# Antibody Fv variants against a bacterial plasmid stabilization protein

The target is a bacterial plasmid stabilization protein: MKVKIDKSFEKDTKKVKDKKLLAKVADVIEQVQSSENNRGIKNLKKLKGSHNCYRIRVGEYRIGIIIEGEMVEFIRFLPRKNVYDQFP

The starting antibody Fv, numbered sequentially along each chain: VH: QVQLVQSGAEVKKPGASVKVSCKASGYDFSIYIVHWVRQAPGQGLEWVGWILPLFDVAFYAQKFRGRVTMTRDTSISTAYMELSRLRSDDTAVYYCARLPNTRAPNSTAYWGRGTLVTVSS VL: QAVLTQPPSVSGAPGQRVTISCTGSSSNIGGGNDVHWYQQLPGTAPKLLIYGNNNRASGVPDRFSGSKSGTSASLAITGLQAEDEADYYCQSLASGRPSKVFGGGTQLTVL

Predicted starting complex, target first:
């Protein structure tokens, strides 16, 4: 699948100093790039109330994404308690 | 076409530093991990570390922690590996590469041609 | 760092079958991590042969195959040809996931 990185995702990740956590985010980006469809994306959950909004679990954080066809846009990277309030 | 073009051979004395470059083309440099792998003469492949250019985040093999730094310049799609306090046993060909994801289907790999670094007194 | 163990050398006559083992531990291959295989011809960069345990890379003949079981992986080459004379490396994750590890390499000689 093709990946786009939103500026808000870049801002969220710049606040994180944990290098091991950022390494896991890098693995997620690579896994999404190599997946043919949503079923190949691990720890994926669809979010209620918004079209094409999903989250990917990474430890205590969540990656908020929008999936449209073969395109995956990385929007947010937030603590799990914040993702349902701040994403979309 | 994906290409990884590396800087030329280097000759260094013990105690010096070396910085090898790897210019990427044919893909979105920022979102793919760049690996660095070395090979001493007559020896096997040894993983040095990787960098994700998007975040300027790198992870190093334990053997090289404290001596290696991986950086990048996204404006020219170039990754760098700097190795300090060189010793004669750092003599090797240094490759940059895109390696397969261990969990991804349809993965592929691209390798630079290598940069020979010779450390001699 | 974790080590993947390969035989230092193997040999076979043209047309024969050889296997190259890659033995790890529960922290790498045995932890569910995929194994990749590379061929390195003399004086060249490595080339991907097998990815994700058993998938051939583009352009790789079907006489090359890979498998994984428990803490070990295997590369099989059937119908050996002279051009198969090369070094072969397995690769997987090390402990701590972000790390990669290569096997020590196997020199294949075609007799």

All structures and binding effects described here are computed, and none has been measured.

Mutant 1. H:F55L changes a CDR-H2 phenylalanine that rests against the helical target residues F9, T13, V25 and I29 (H: and L: mark the heavy and light chains; target residues have no prefix). Scoring the mutation suggests much better predicted binding, and the mutant becomes the parent sequence. The leucine keeps T13 and V25, gives up F9 and I29, and reaches A26, while H:V57 gains contact with A23. A smaller nonpolar side chain probably lets the loop settle more comfortably against the helices.

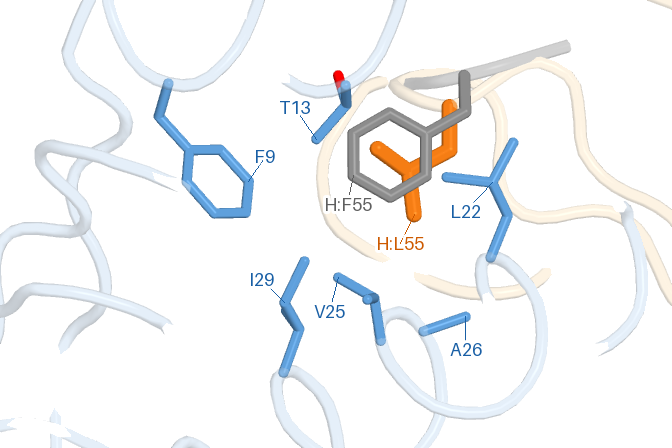
H:F55L beside target residues F9, T13, L22, V25, A26 and I29, with the old side chain gray, the new one orange and the target residues blue. Each close-up shows one of several predicted models, with close polar atoms joined by dashes; the text follows the consensus of the predictions, so the two can differ.

Mutant 2. H:V57M lengthens a CDR-H2 side chain that lies against L22 and A23. Its predicted effect on binding is strongly detrimental, and valine stays. The complex cannot be modelled reliably, so the new contacts are unknown. Methionine may be too long for the space that valine occupies.

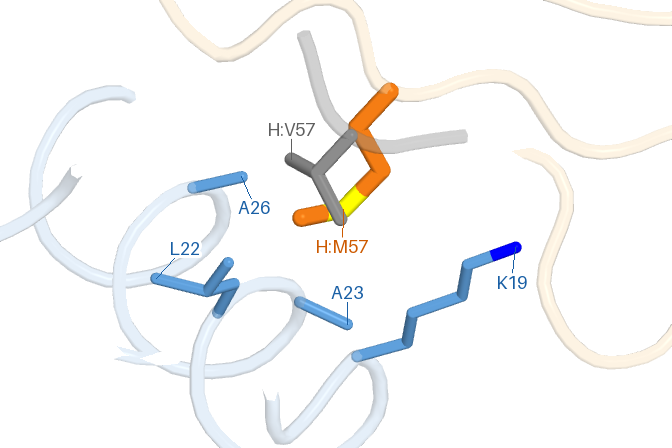
H:V57M with target residues K19, L22, A23 and A26.

Mutant 3. H:V57Y replaces the same valine on L22 and A23, while L:K100V replaces a CDR-L3 lysine that grazes E30. The double mutant's affinity is estimated to be far lower than that of the parent sequence, and neither mutation is kept. No dependable binding geometry emerges. Added bulk in CDR-H2 or loss of a positive charge near E30 could be responsible, and this mutant alone cannot distinguish them.

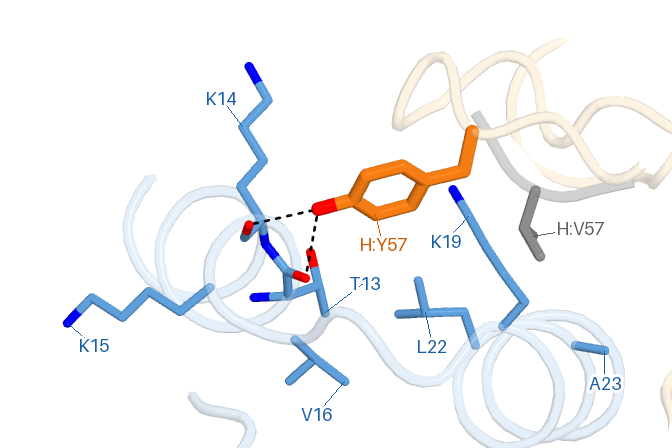
H:V57Y in the double mutant, with target residues including T13, V16, K19, L22 and A23.

Mutant 4. H:V57Y alone puts an aromatic ring in place of the valine touching L22 and A23. Compared with the parent sequence, it is predicted to reduce affinity sharply and is set aside. The antibody's placement is again uncertain. Tyrosine thus suffices for a large loss without the light-chain mutation, and together with methionine it suggests that room here is limited.

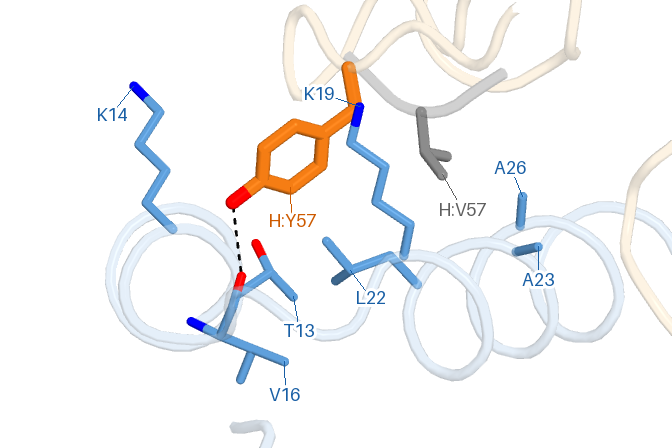
H:V57Y with target residues including T13, K19, L22, A23 and A26.

Mutant 5. H:W50Y exchanges one aromatic residue for another where CDR-H2 covers A23 and A26. The calculation suggests much poorer binding, so tryptophan remains. There is no trustworthy model of the tyrosine's contacts. Two alanines a helical turn apart offer a shallow nonpolar surface, which the broad indole plausibly covers better than a smaller phenol ring.

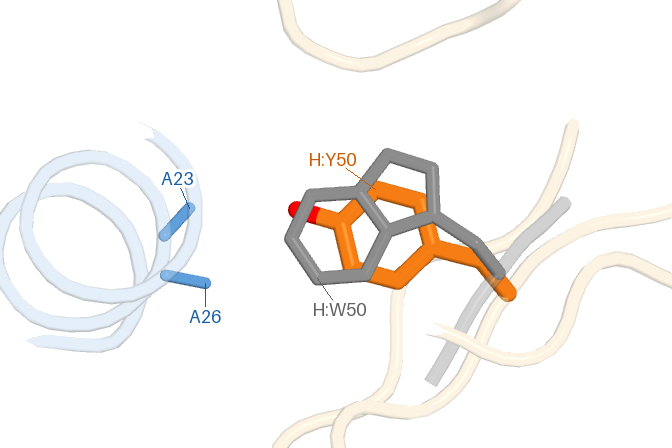
H:W50Y with target residues A23 and A26.

Mutant 6. L:R97V removes a CDR-L3 arginine that has no persistent contact with the target. The computed effect on binding is neutral, and the parent sequence stands. Valine finds no lasting partner either, which probably explains the tolerance. H:V57 loses its contact with A23 at no evident cost.

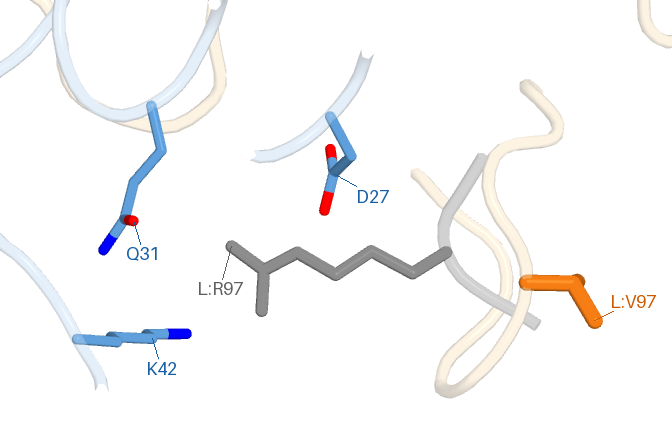
L:R97V with target residues D27, Q31 and K42.

Mutant 7. H:L52P replaces a CDR-H2 leucine that sits against A26. This mutant's affinity is estimated to be far below that of the parent sequence, and leucine is retained. The bound arrangement is too uncertain to interpret. Proline shortens the nonpolar reach, restricts the backbone and removes an amide hydrogen, so it may disturb both the A26 contact and the shape of the loop.

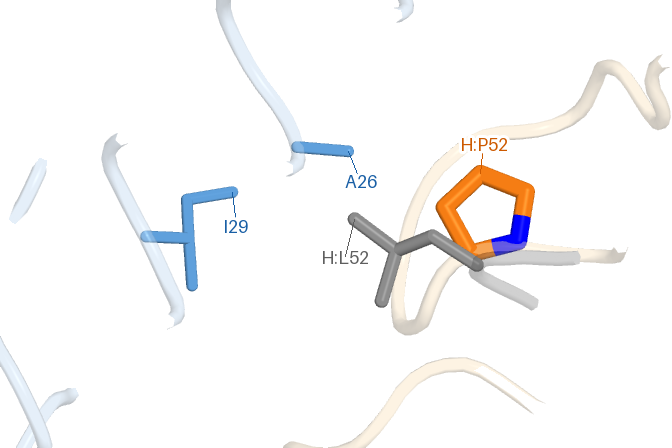
H:L52P with target residues A26 and I29.

Mutant 8. H:V57T swaps a methyl group for a hydroxyl on the valine that meets L22 and A23. Relative to the parent sequence, it is predicted to reduce affinity greatly and is not kept. Threonine only skims K19 and L22, the antibody shifts on the target, and H:I33 comes against A26. Since threonine is close to valine in size, the position appears to need nonpolar character as well as compactness.

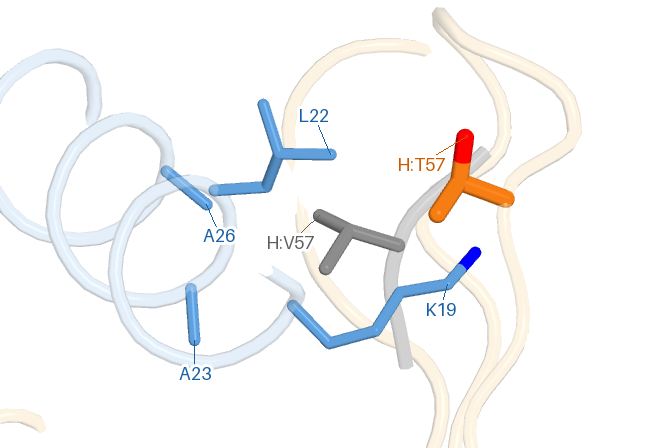
H:V57T with target residues K19, L22, A23 and A26.

Mutant 9. H:N101L changes a CDR-H3 asparagine that lies against E30 and S34 in the parent sequence. Modelling suggests better binding, and this mutant becomes the new parent sequence. Leucine keeps both contacts and adds Q33. Although these helical residues are polar, their side chains contain methylene groups, and leucine probably fits against those carbons better than an amide does.

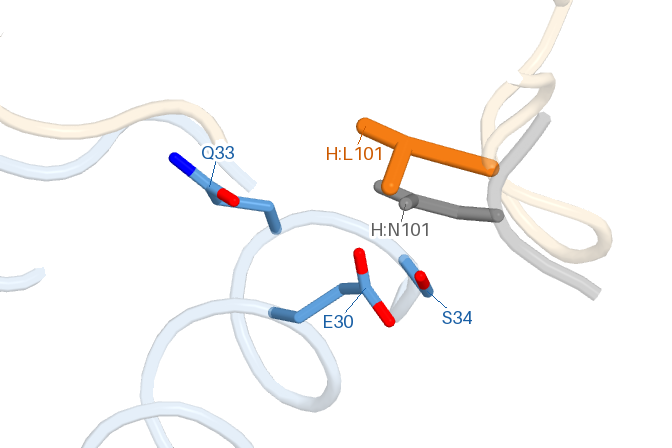
H:N101L with target residues E30, Q33 and S34.

Mutant 10. H:L52N puts a polar amide in place of the leucine on A26. The predicted effect is strongly detrimental, and the mutation is dropped. Asparagine still touches A26, and although H:V57 loses A23, mutant 6 tolerates that same loss. The contacts therefore explain little. One possibility is that the amide sheds water on binding without gaining a hydrogen bond in return.

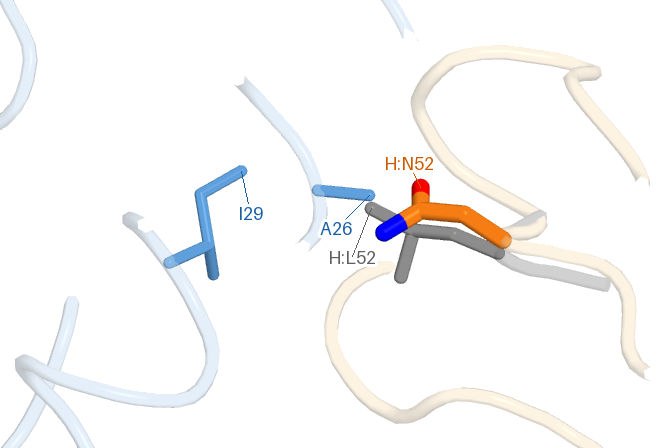
H:L52N with target residues A26 and I29.

Mutant 11. H:I31H and H:D56Q are made together. The CDR-H1 isoleucine rests on the strand residues V3 and I5 and has a backbone hydrogen bond to Q33, while the CDR-H2 aspartate has a backbone hydrogen bond to K19. The mutant's affinity is estimated to be much lower than that of the parent sequence, so both mutations are discarded. Histidine keeps I5 and the Q33 bond but loses V3, and glutamine makes no stable contact. Either loss could matter, and their shares cannot be separated.

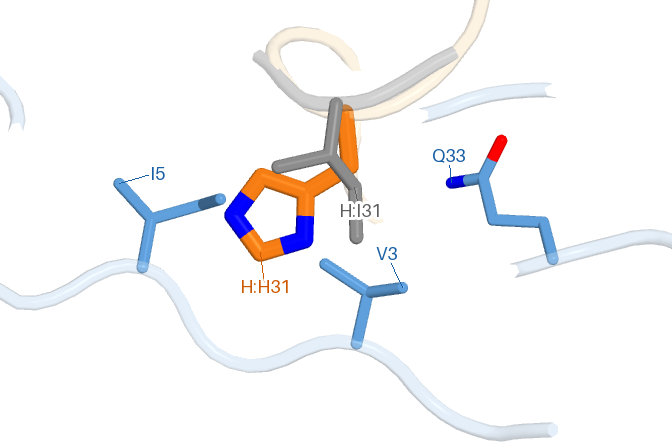
H:I31H with target residues V3, I5 and Q33.

Mutant 12. H:I33H alters a CDR-H1 isoleucine that only brushes E30. Compared with the parent sequence, it is predicted to preserve affinity, and it is not adopted. Histidine lies against both A26 and E30, but H:L101 loses its own contact with E30. The gain and the loss may roughly cancel.

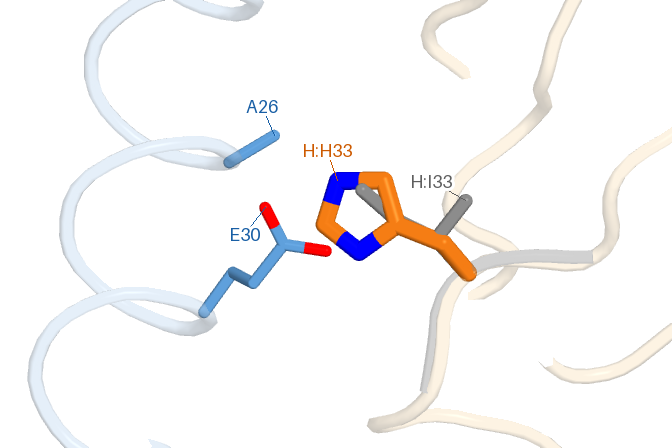
H:I33H with target residues A26 and E30.

Mutant 13. H:A104T enlarges a CDR-H3 alanine whose backbone forms a hydrogen bond with the backbone of S34. Scoring suggests essentially unchanged predicted binding, and alanine stays. Threonine makes only glancing contact with Q33 and S34. The hydrogen bond is no longer seen, which suggests that it contributes little on balance.

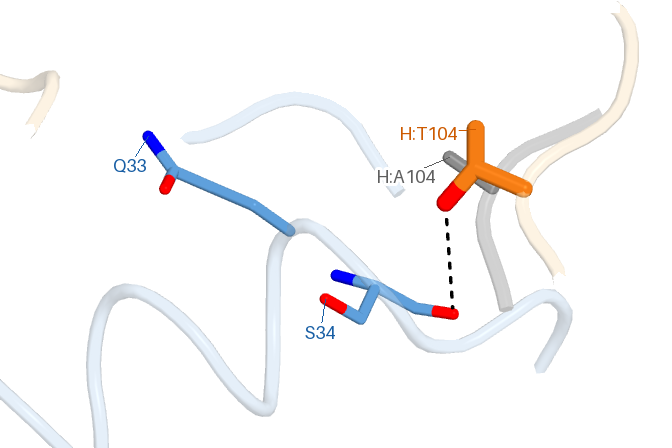
H:A104T with target residues Q33 and S34.

Mutant 14. H:R103N replaces a CDR-H3 arginine that leans on S34. The computed effect on binding is neutral, leaving the parent sequence as it is. The shorter asparagine scarcely reaches S34, so neither the length nor the charge of arginine seems important here.

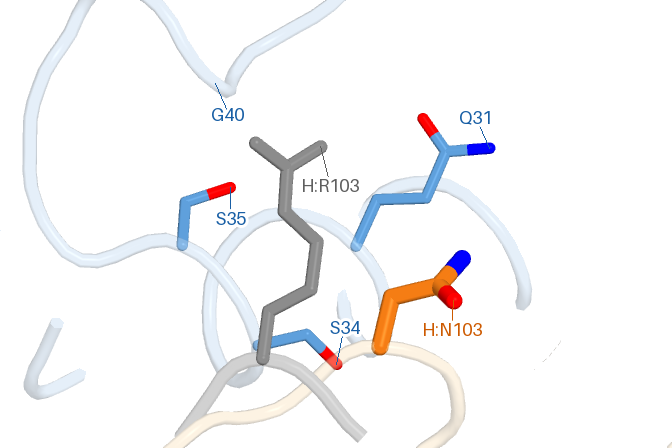
H:R103N with target residues Q31, S34, S35 and G40.

Mutant 15. H:Y32D replaces a CDR-H1 tyrosine lying against Q33, and L:P98K replaces a CDR-L3 proline in marginal contact with D27. The mutant's affinity is estimated to be lower than that of the parent sequence, and neither mutation is carried forward. Aspartate forms a hydrogen bond to Q33, but H:I31 loses its backbone bond to that residue. Lysine grazes A23 and K24, and L:R97 now lies near the similarly charged K42. Lost aromatic packing and charge repulsion may outweigh the new bond, though neither mutation is tested alone.

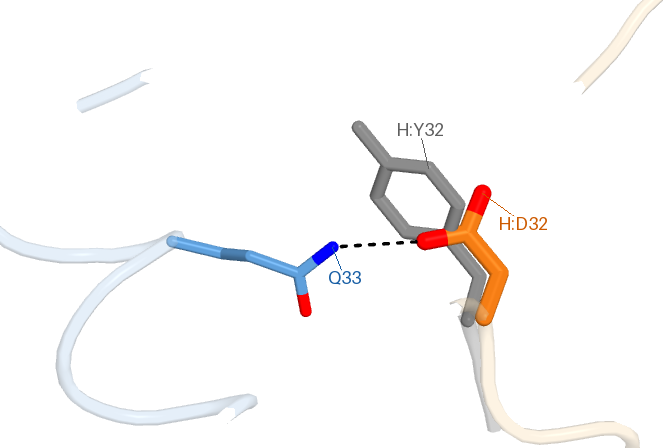
H:Y32D with target residue Q33.

Mutant 16. H:A104S adds a hydroxyl to the alanine that shares a backbone hydrogen bond with S34. Set against the parent sequence, it is predicted to preserve affinity, and alanine again remains. Like threonine, serine touches Q33 and S34 only lightly and lacks that bond. The position appears to accept several small side chains.

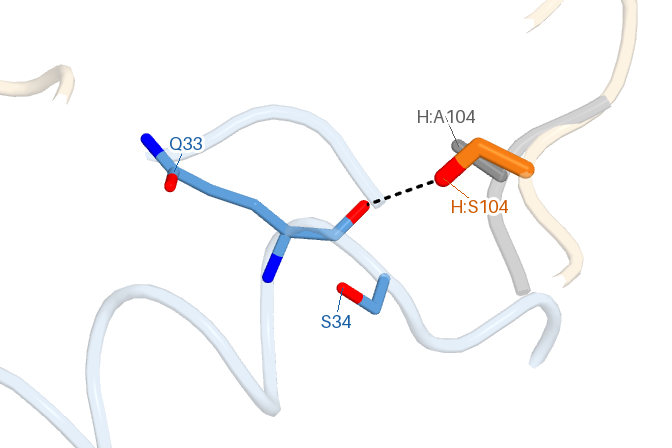
H:A104S with target residues Q33 and S34.

Mutant 17. H:I31R introduces a long, charged side chain at the isoleucine that covers V3 and I5 and has a backbone bond to Q33. The calculation suggests much poorer binding, and isoleucine is kept. No reliable structure of the complex is obtained. The two nonpolar strand residues probably suit a branched hydrocarbon far better than a guanidinium group.

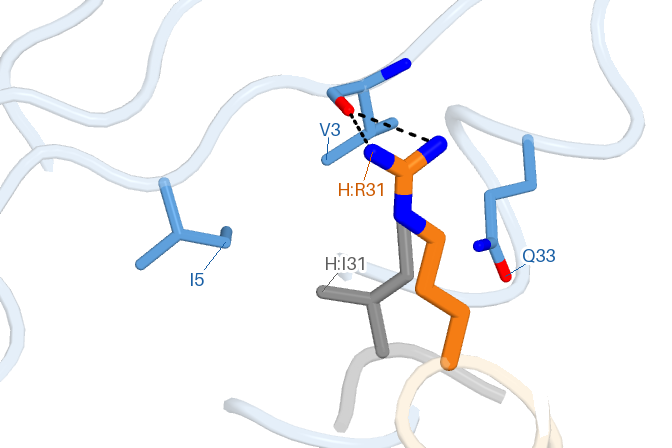
H:I31R with target residues V3, I5 and Q33.

Mutant 18. H:T102G removes a CDR-H3 side chain at a position that brushes S34, and L:P98S replaces the proline that just reaches D27. The predicted effect of the pair on binding is favorable, and both enter the parent sequence. Serine forms a hydrogen bond to D27, while glycine remains in slight contact with S34. A hydroxyl paired with a carboxylate is a plausible source of the gain, but either mutation could also relax its loop, so neither can take the credit alone.

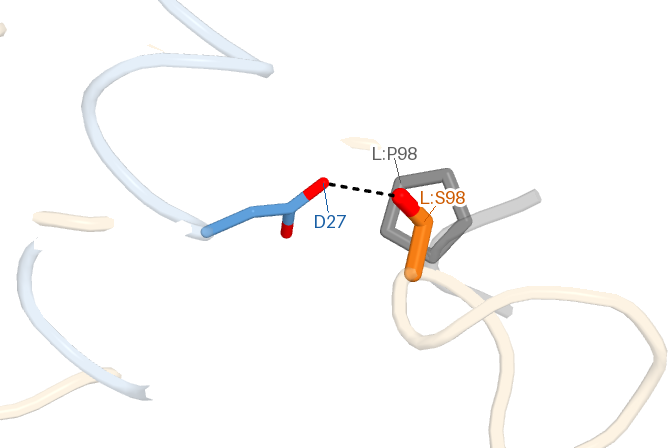
L:P98S with target residue D27.

The best design overall carries H:F55L, H:N101L, H:T102G and L:P98S. It is predicted to bind far better than the starting Fv, and its interface is modelled with confidence.

Its sequence is: VH: QVQLVQSGAEVKKPGASVKVSCKASGYDFSIYIVHWVRQAPGQGLEWVGWILPLLDVAFYAQKFRGRVTMTRDTSISTAYMELSRLRSDDTAVYYCARLPLGRAPNSTAYWGRGTLVTVSS VL: QAVLTQPPSVSGAPGQRVTISCTGSSSNIGGGNDVHWYQQLPGTAPKLLIYGNNNRASGVPDRFSGSKSGTSASLAITGLQAEDEADYYCQSLASGRSSKVFGGGTQLTVL

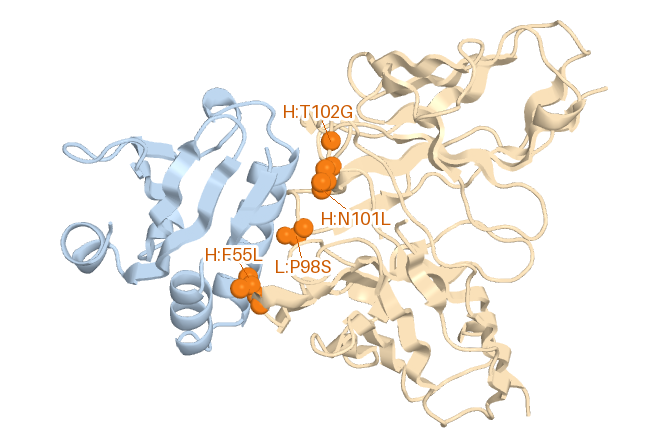
The whole final complex, with the target pale blue, the binder pale orange and the side chains that differ from the start shown as orange spheres.

For this target, the predictions favor closely fitted nonpolar side chains in CDR-H2, facing the helical surface around T13, L22, A23, V25 and A26. The preferred set is a broad aromatic ring at H:W50, leucines at H:L52 and H:L55, and a compact hydrocarbon at H:V57. H:I31 and H:L54 extend the nonpolar contact to the strand at I5, although no alternative to H:L54 is tested.

Along the more polar stretch from D27 to S34, the predictions favor leucine at H:L101 and the combination of H:G102 with a small hydrogen-bond donor at L:S98. In the final model, H:Y32 also rests on Q33, H:D56 has a backbone hydrogen bond to K19, and L:K100 forms a salt bridge with E30, but their individual contributions are not isolated. H:I33, H:R103, H:A104 and L:R97 tolerate the replacements tried without benefiting from them.

The predictions disfavor added bulk or polarity at H:V57, proline or an amide at H:L52, a smaller ring at H:W50, a return to phenylalanine at H:L55, and a long, charged side chain at H:I31. At these positions, the modelled interface appears to depend on the size and shape of a side chain as well as on its hydrophobicity.